# Point mutations in a minibinder against a CHRD domain-containing protein

A histidine on a strand marked the binding site of the target, a CHRD domain-containing protein from Cytophagales. Nearby loops supplied an isoleucine, a tyrosine, several prolines and an aspartate. All structures and effects on binding described here were computed predictions, not measurements.

Target sequence, possibly one domain of the protein: MLGFSSCNDDDDGNLPDPADEIVMLDDATLSGSQEVPSNSSEATGTFKGQYNKDTKRLSYTITFEGITPTAMHFHKGAPGMAGPIVIPINPGSNPYSGSNPFNTPLSGSTSALTTEQEADLLAGNWFLNIHSAEFPDGEIRAQITQ

Starting binder, 69 residues: MTEEQKKLWEIMQFGSYSKKIEAMQEYIQKKSGKDVSKLQTMVYYEAFLASGKPQNPENFFDFLEEIVQ

Modelled complex:
């Protein structure tokens, strides 16, 4: 079987593709007051994210302080509403072990979103939350908006 | 699906995270005959979510059957 590549060894400086369309999402602050039910936790966090409409991937950087996360998710839900998990956020190279702590800052990206997931994200109907042992249903939350 | 599976699946669709973990824990313990902690149950659930498999009853209960054997 013939196997050869037409790729050039100087590709790091040559990207002939047109510029991707990037949606910059609002910086968000996670807090207990935004959870459902609301809580008085003093923990805080931040979310920064960009959505690439050409690759269909959300890239993000998350920070947190004053919390020991047990899980993090993107969820579908309007502000003030509970809702289903859309995408879990991995704590590290092992997808999940229960003993691996989440790093902060935590940077990552999703797989390509479905059309429905993209529509929900861009409509402001996703939220990010962080769970803990003290708050198994969620300690801090922020809506993901444009 | 059995009646027990239908009840669990309803909770998995509409319940809070903690309710999902409690219901999964009860199901796994009953089917396996072994004690399983909430933390271990969370690990199983998060692994299923991260699997990339379609999140439907068939895949969910196939996953649980591998655990309880």
């Amino acid at each position: 079987m013939l196997g050869f590549s037409s790729c050039n060894d100087d590709d790091d400086g040559n990207l002939p593709d047109p510029a991707d369309e990037i949606v910059m999402l609002d910086d968000a602050t996670l807090s207990g007051s935004q959870e459902v039910p609301s809580n008085s936790s003093e923990a805080t966090g931040t979310f920064k994210g960009q959505y690439n409409k050409d690759t269909k991937r959300l890239s993000y950087t998350i920070t947190f302080e004053g919390i020991t996360p047990t899980a993090m998710h993107f969820h579908k839900g309007a502000p003030g509403m509970a809702g289903p998990i859309v995408i879990p956020i991995n704590p590290g190279s092992n997808p999940y072990s229960g003993s691996n702590p989440f790093n902060t800052p935590l940077s990552g990206s999703t797989s390509a979103l479905t059309t429905e997931q993209e529509a929900d994200l861009l409509a402001g109907n996703w939220f990010l939350n962080i769970h803990s042992a003290e708050f198994p249903d969620g300690e801090i939350r922020a809506q993901i908006t444009q | 699906m059995t009646e027990e599976q239908k009840k669990l699946w309803e909770i998995m669709q509409f319940g809070s995270y903690s309710k999902k973990i409690e219901a999964m824990q009860e199901y796994i313990q009953k089917k396996s005959g072994k004690d399983v902690s909430k933390l271990q149950t969370m690990v199983y659930y998060e692994a299923f979510l991260a699997s990339g498999k379609p999140q439907n009853p068939e895949n969910f209960f196939d996953f649980l059957e591998e655990i309880v054997q």

The binder initially met the site with two helices. On helix 2, Y17 lay against target H73, I85 and H131, S18 touched target P136, and both hydrogen-bonded to target D137. On helix 3, M42, V43, Y45, E46 and L49 together covered target T70, H73, I85, P88 and Y96. Each trial made one mutation in the reference, meaning the best design up to that point.

## 1. Y17M

As a result of Y17M, predicted affinity decreased sharply. The helix 2 tyrosine had rested against target H73, I85 and H131 while its backbone hydrogen-bonded to D137. With methionine, the binder could not be placed reliably, suggesting that a flexible chain was a poor substitute for the broad aromatic ring.

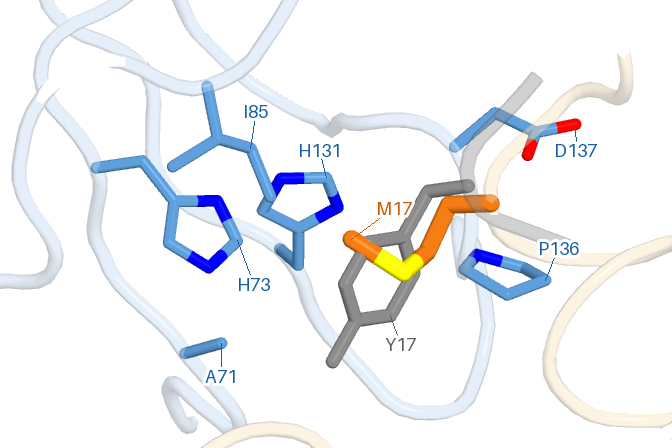
Y17M near target H73, I85, H131 and D137, with the old side chain in gray, the new one in orange and target residues in blue. The close-ups each come from a single predicted structure, whose polar contacts are dashed; the discussion ignores those that don't recur across predictions.

## 2. L49F

What L49F produced was much weaker predicted binding. The leucine, on helix 3, had covered the nonpolar side chains of target I85 and P88, whereas the variant had no dependable bound arrangement. Phenylalanine is also hydrophobic, so its larger, flatter shape was the likely difficulty.

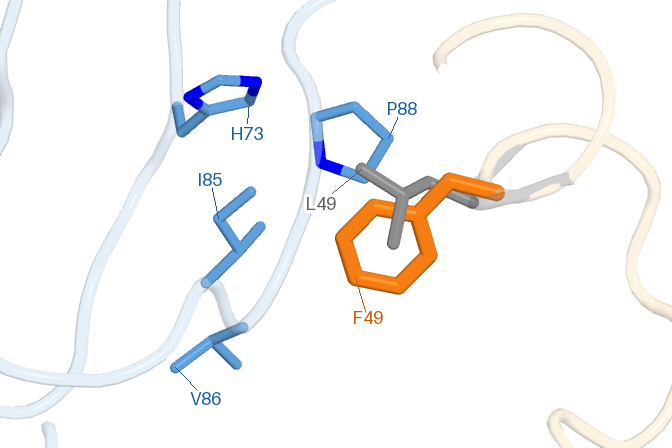
L49F beside target H73, I85, V86 and P88.

## 3. M42Y

Introduced into helix 3, M42Y gave a lower predicted affinity. Methionine had packed against target T70, which tyrosine only grazed. The rigid ring may have been less able to follow the surface of the small threonine.

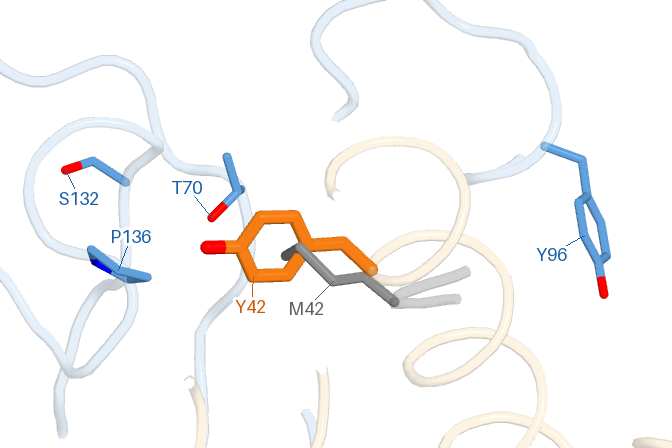
M42Y with target T70, Y96, S132 and P136.

## 4. E46A

Predicted affinity for E46A was severely compromised. The helix 3 glutamate had hydrogen-bonded to target H73 and lain against both H73 and Y96. Alanine has neither the reach nor the acceptor oxygens for this role, which plausibly explains why no convincing complex emerged.

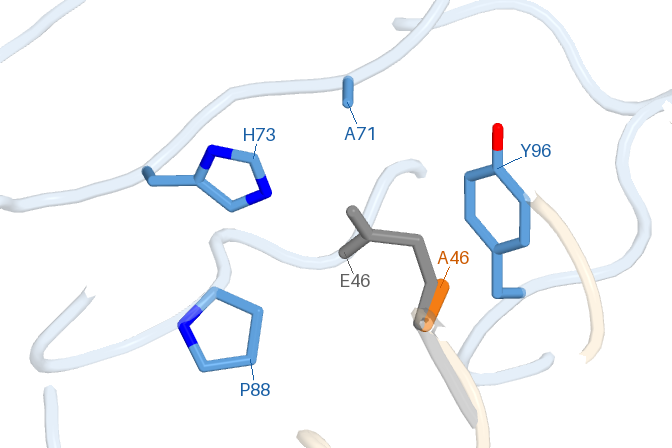
E46A, laid onto the earlier design's pose, with target A71, H73, P88 and Y96.

## 5. L49R

With L49R, the design ranked far below the reference in predicted binding, and its position on the target became uncertain. A long, charged side chain was probably ill suited to target I85 and P88, whose hydrocarbon surfaces offer nothing to replace the water around a charge.

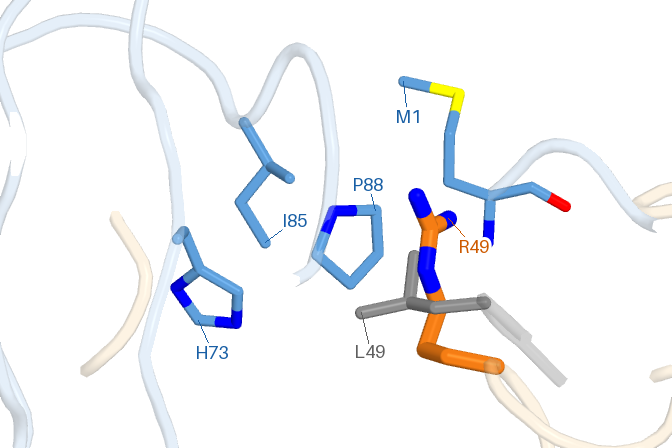
L49R near target H73, I85 and P88.

## 6. E46L

The E46L variant was predicted to bind far more weakly than the reference, and it settled into no trustworthy pose. Leucine offered more bulk than alanine but still could not hydrogen-bond to target H73. Nonpolar bulk alone therefore seemed unable to replace glutamate.

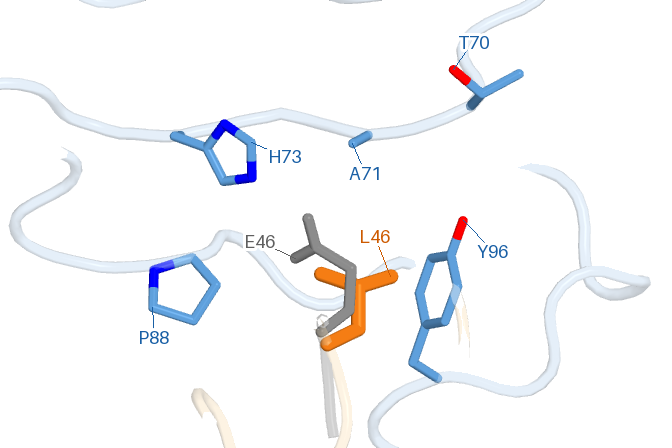
E46L, superimposed on the earlier design's pose, with target T70, H73, P88 and Y96.

## 7. L49Q

As a result of L49Q, computed affinity fell steeply. Glutamine kept the contact with target P88 but lost I85, and binder Y17 also lost its packing against I85. Leucine may thus have supported a hydrophobic cluster spanning both helices. Together, the three replacements pointed to a need for both nonpolar character and the shape of leucine.

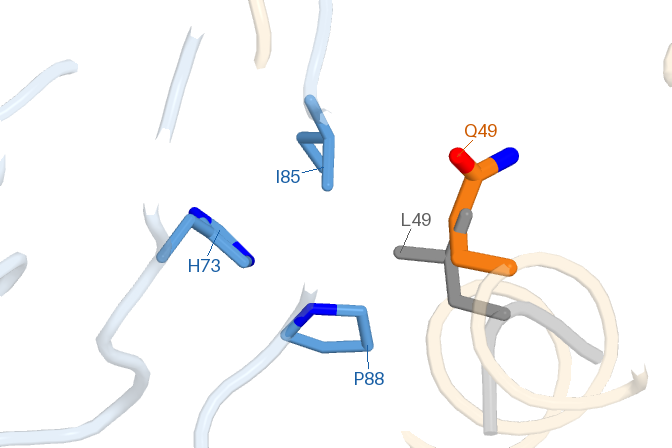
L49Q with target H73, I85 and P88.

## 8. S16N

What S16N produced was essentially unaltered predicted binding. The serine, in the loop before helix 2, had only brushed target D137, while asparagine packed against it and formed a hydrogen bond. The cost of taking these polar groups out of water may have offset the new bond. Serine was retained.

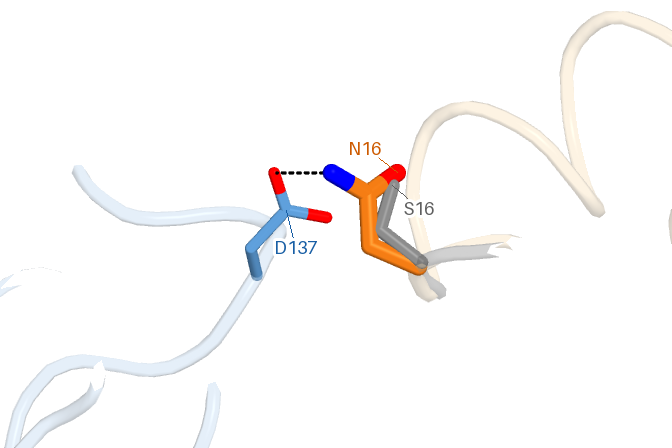
S16N beside target D137.

## 9. S18H

Placed in helix 2, S18H reduced the predicted affinity. Serine had hydrogen-bonded to target D137 through both backbone and side chain. Histidine kept the backbone bond and the P136 contact and added packing against D137, but lost the side-chain bond. The small hydroxyl apparently served better than the extra surface.

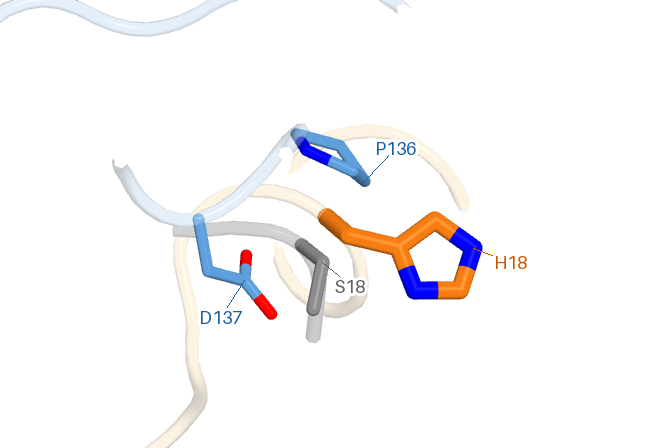
S18H with target P136 and D137.

## 10. E46Q

Modelled affinity for E46Q was greatly compromised, and no reliable binding mode was found. Glutamine nearly matches glutamate in size and can form hydrogen bonds, but it is neutral. Alongside the alanine and leucine results, this suggested that the carboxylate itself mattered opposite target H73.

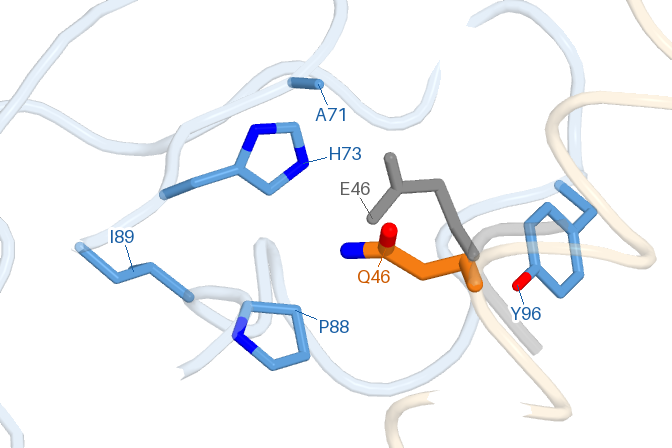
E46Q near target A71, H73, P88 and Y96.

## 11. Q13K

With Q13K, the design ranked alongside the reference in predicted binding. Neither residue at this helix 1 position made a lasting contact with the target, consistent with the added charge having little effect. The mutation was not kept.

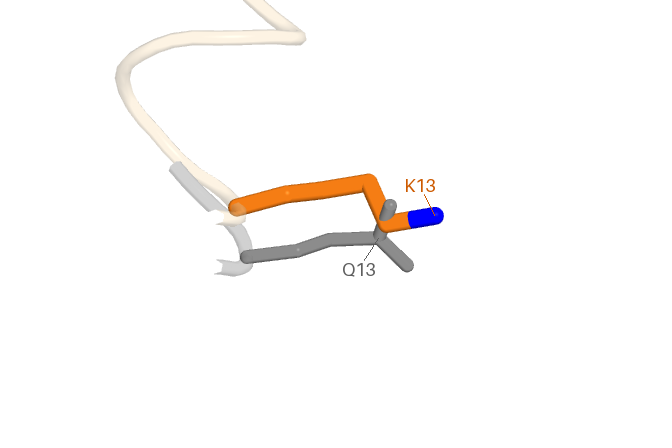
Q13K, with no target residue close enough to be drawn.

## 12. Y45W

The Y45W variant was expected to bind more weakly than the reference. Tyrosine on helix 3 had leaned on target I85, whereas tryptophan made only marginal contact. The larger ring system presumably could not sit in the same orientation.

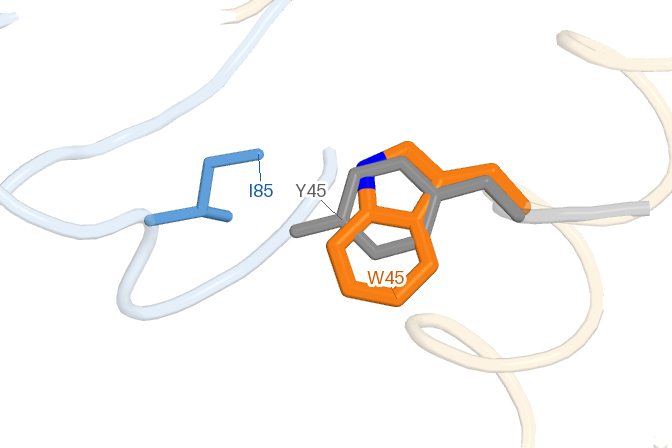
Y45W beside target I85.

## 13. V43L

After V43L, predicted affinity held about level. On helix 3, valine had contacted target Y96, while the longer leucine met G98 and N100 instead. One contact seemed to compensate for the other, and the starting design remained the reference.

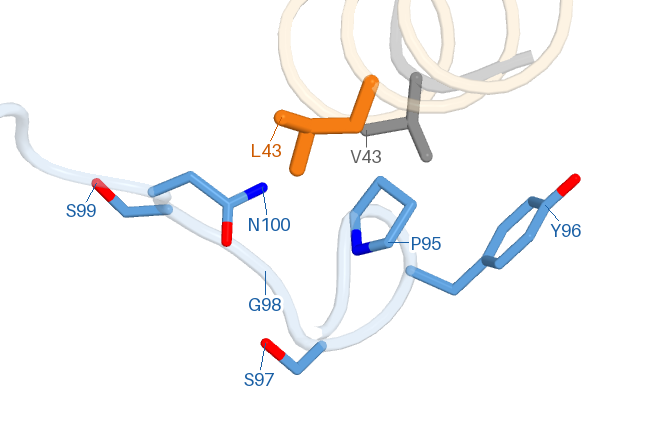
V43L with target Y96, S97, G98 and N100.

## 14. A47N

What A47N produced was tighter predicted binding. The helix 3 alanine had made no persistent contact, but asparagine reached target P95 and hydrogen-bonded to the backbone of Y96. A short amide suits an exposed loop backbone, and this added attachment probably accounted for the gain. The variant became the reference.

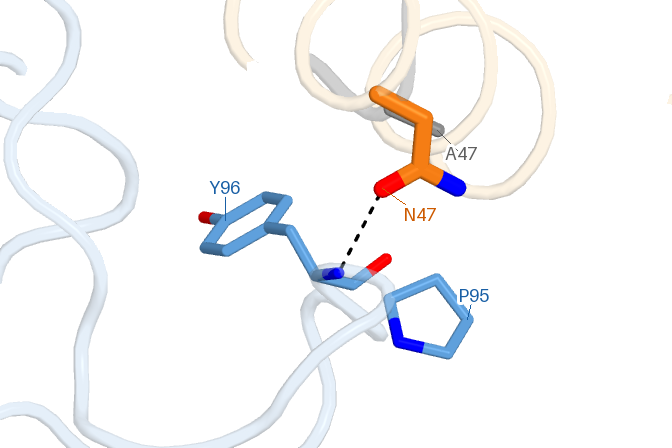
A47N beside target P95 and Y96.

## 15. Q25R

Introduced into the A47N design, Q25R gave an improved predicted affinity. Neither glutamine nor arginine at this helix 2 position touched the target consistently. Binder V43 regained the packing against target Y96 seen at the start, so the effect may have been indirect, though the contacts did not establish a cause. Q25R was carried forward with A47N.

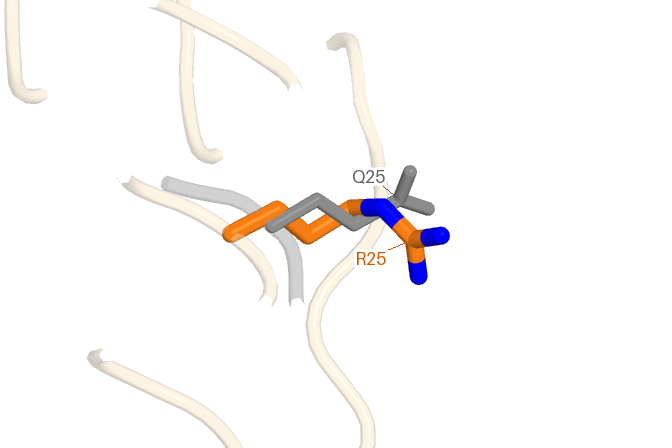
Q25R, with no target residue within drawing distance.

## 16. K20Q

Predicted affinity for K20Q was improved. The helix 2 lysine had no stable target contact, and glutamine only skimmed target I85, but binder S16 gained a hydrogen bond to target D137. Removing a charge near the nonpolar isoleucine may have let this region seat better. K20Q joined A47N and Q25R in the reference.

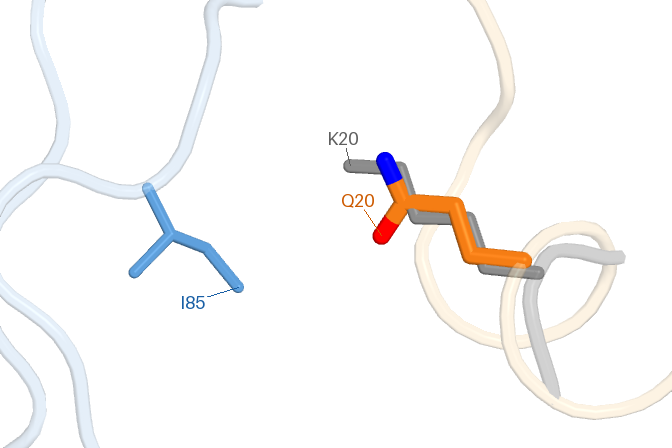
K20Q near target I85.

## 17. A50S

With A50S, the design ranked about level with the reference in predicted binding. Alanine on helix 3 had lightly touched target P88 and N90, and serine formed a hydrogen bond to N90. That bond perhaps only replaced one to water. Alanine was retained.

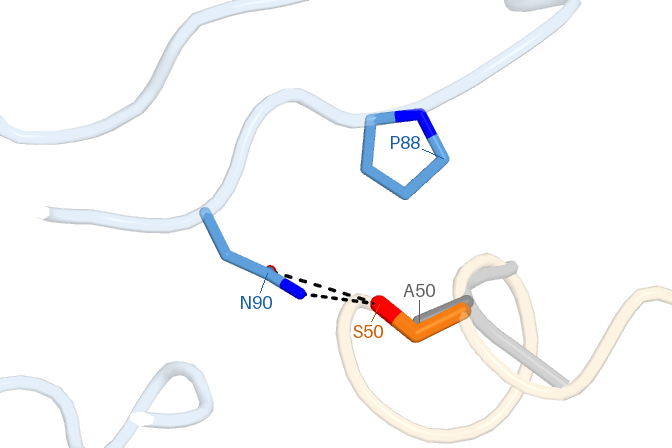
A50S with target P88 and N90.

## 18. A50G

The A50G variant was predicted to bind on par with the reference. Glycine kept a glancing contact with target P88 and lost the one with N90. As with serine, the result implied that this side chain contributed little, and the reference was unchanged.

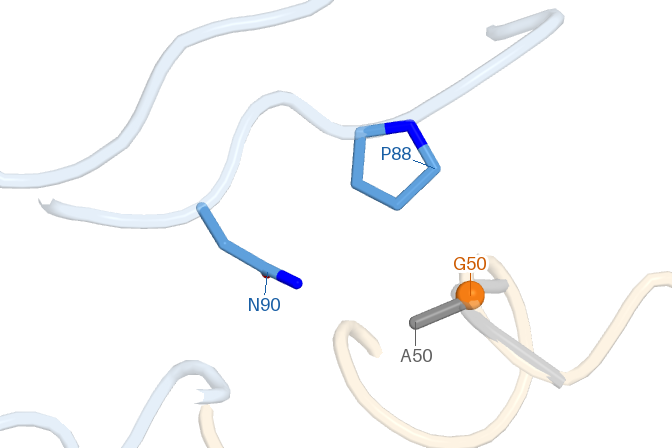
A50G beside target P88 and N90.

## 19. M42I

As a result of M42I, predicted affinity dropped greatly. In the reference, methionine packed against target T70 and Y96, and isoleucine scarcely reached either. Binder S16 also lost its packing against target D137, and binder Q55 its hydrogen bond to the target I85 backbone. Binder N47 recovered its bond to the target Y96 backbone, which was not enough to compensate. Like tyrosine, the branched isoleucine probably lacked methionine's flexible fit, and it was not adopted.

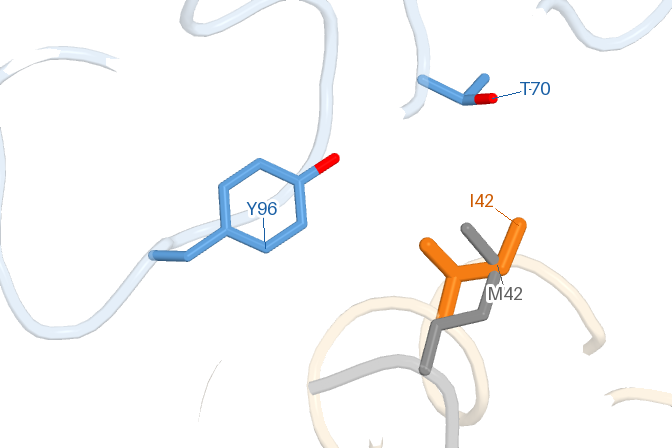
M42I with target T70 and Y96.

## The final design

The best design was that of trial 16, carrying K20Q, Q25R and A47N. It was predicted to bind far better than the starting design, and its interface was modelled with confidence.

Final binder: MTEEQKKLWEIMQFGSYSKQIEAMREYIQKKSGKDVSKLQTMVYYENFLASGKPQNPENFFDFLEEIVQ

None of the three mutated residues made a firm target contact in this complex, so the N47 hydrogen bond was not a constant feature. Other binder residues had gained contacts since the start: S16 bonded to target D137, Y17 reached A71, L39 met G98, M42 met Y96, V43 met S97, and Q55 bonded to the backbone of I85 and V86.

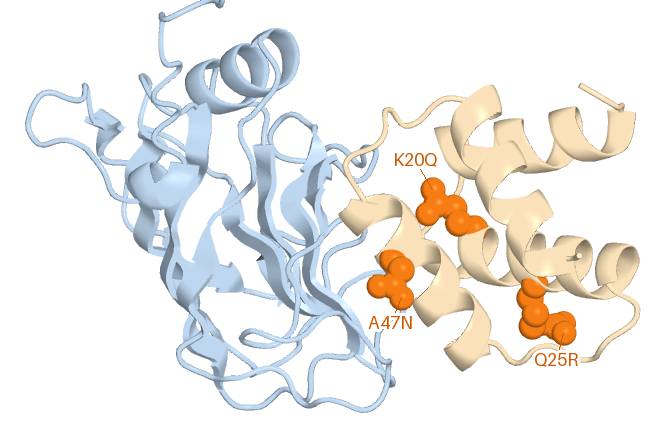
The whole final complex, with the target in pale blue, the binder in pale orange and side chains that differ from the start as orange spheres.

## What the target wants from a binder

The predictions favored an interface carried by four binder residues: an aromatic Y17 against target H73, I85 and H131; a carboxylate at E46 bonded to target H73; an aliphatic L49 over target I85 and P88; and a flexible M42 against target T70 and Y96. In support, they favored a small hydroxyl at S18 for target D137 and tyrosine at position 45 for target I85.

They disfavored neutral residues at binder position 46, aromatic, charged or polar residues at 49, methionine at 17, branched or aromatic residues at 42, and the larger side chains tried at 18 and 45. Positions 13, 16, 43 and 50 tolerated the mutations tested, although extra hydrogen bonds there brought no clear benefit. The predicted gains came from leaving the central contacts intact and changing positions outside them, with asparagine at 47 near the target's P95–Y96 loop, neutral glutamine at 20 near target I85, and arginine at 25.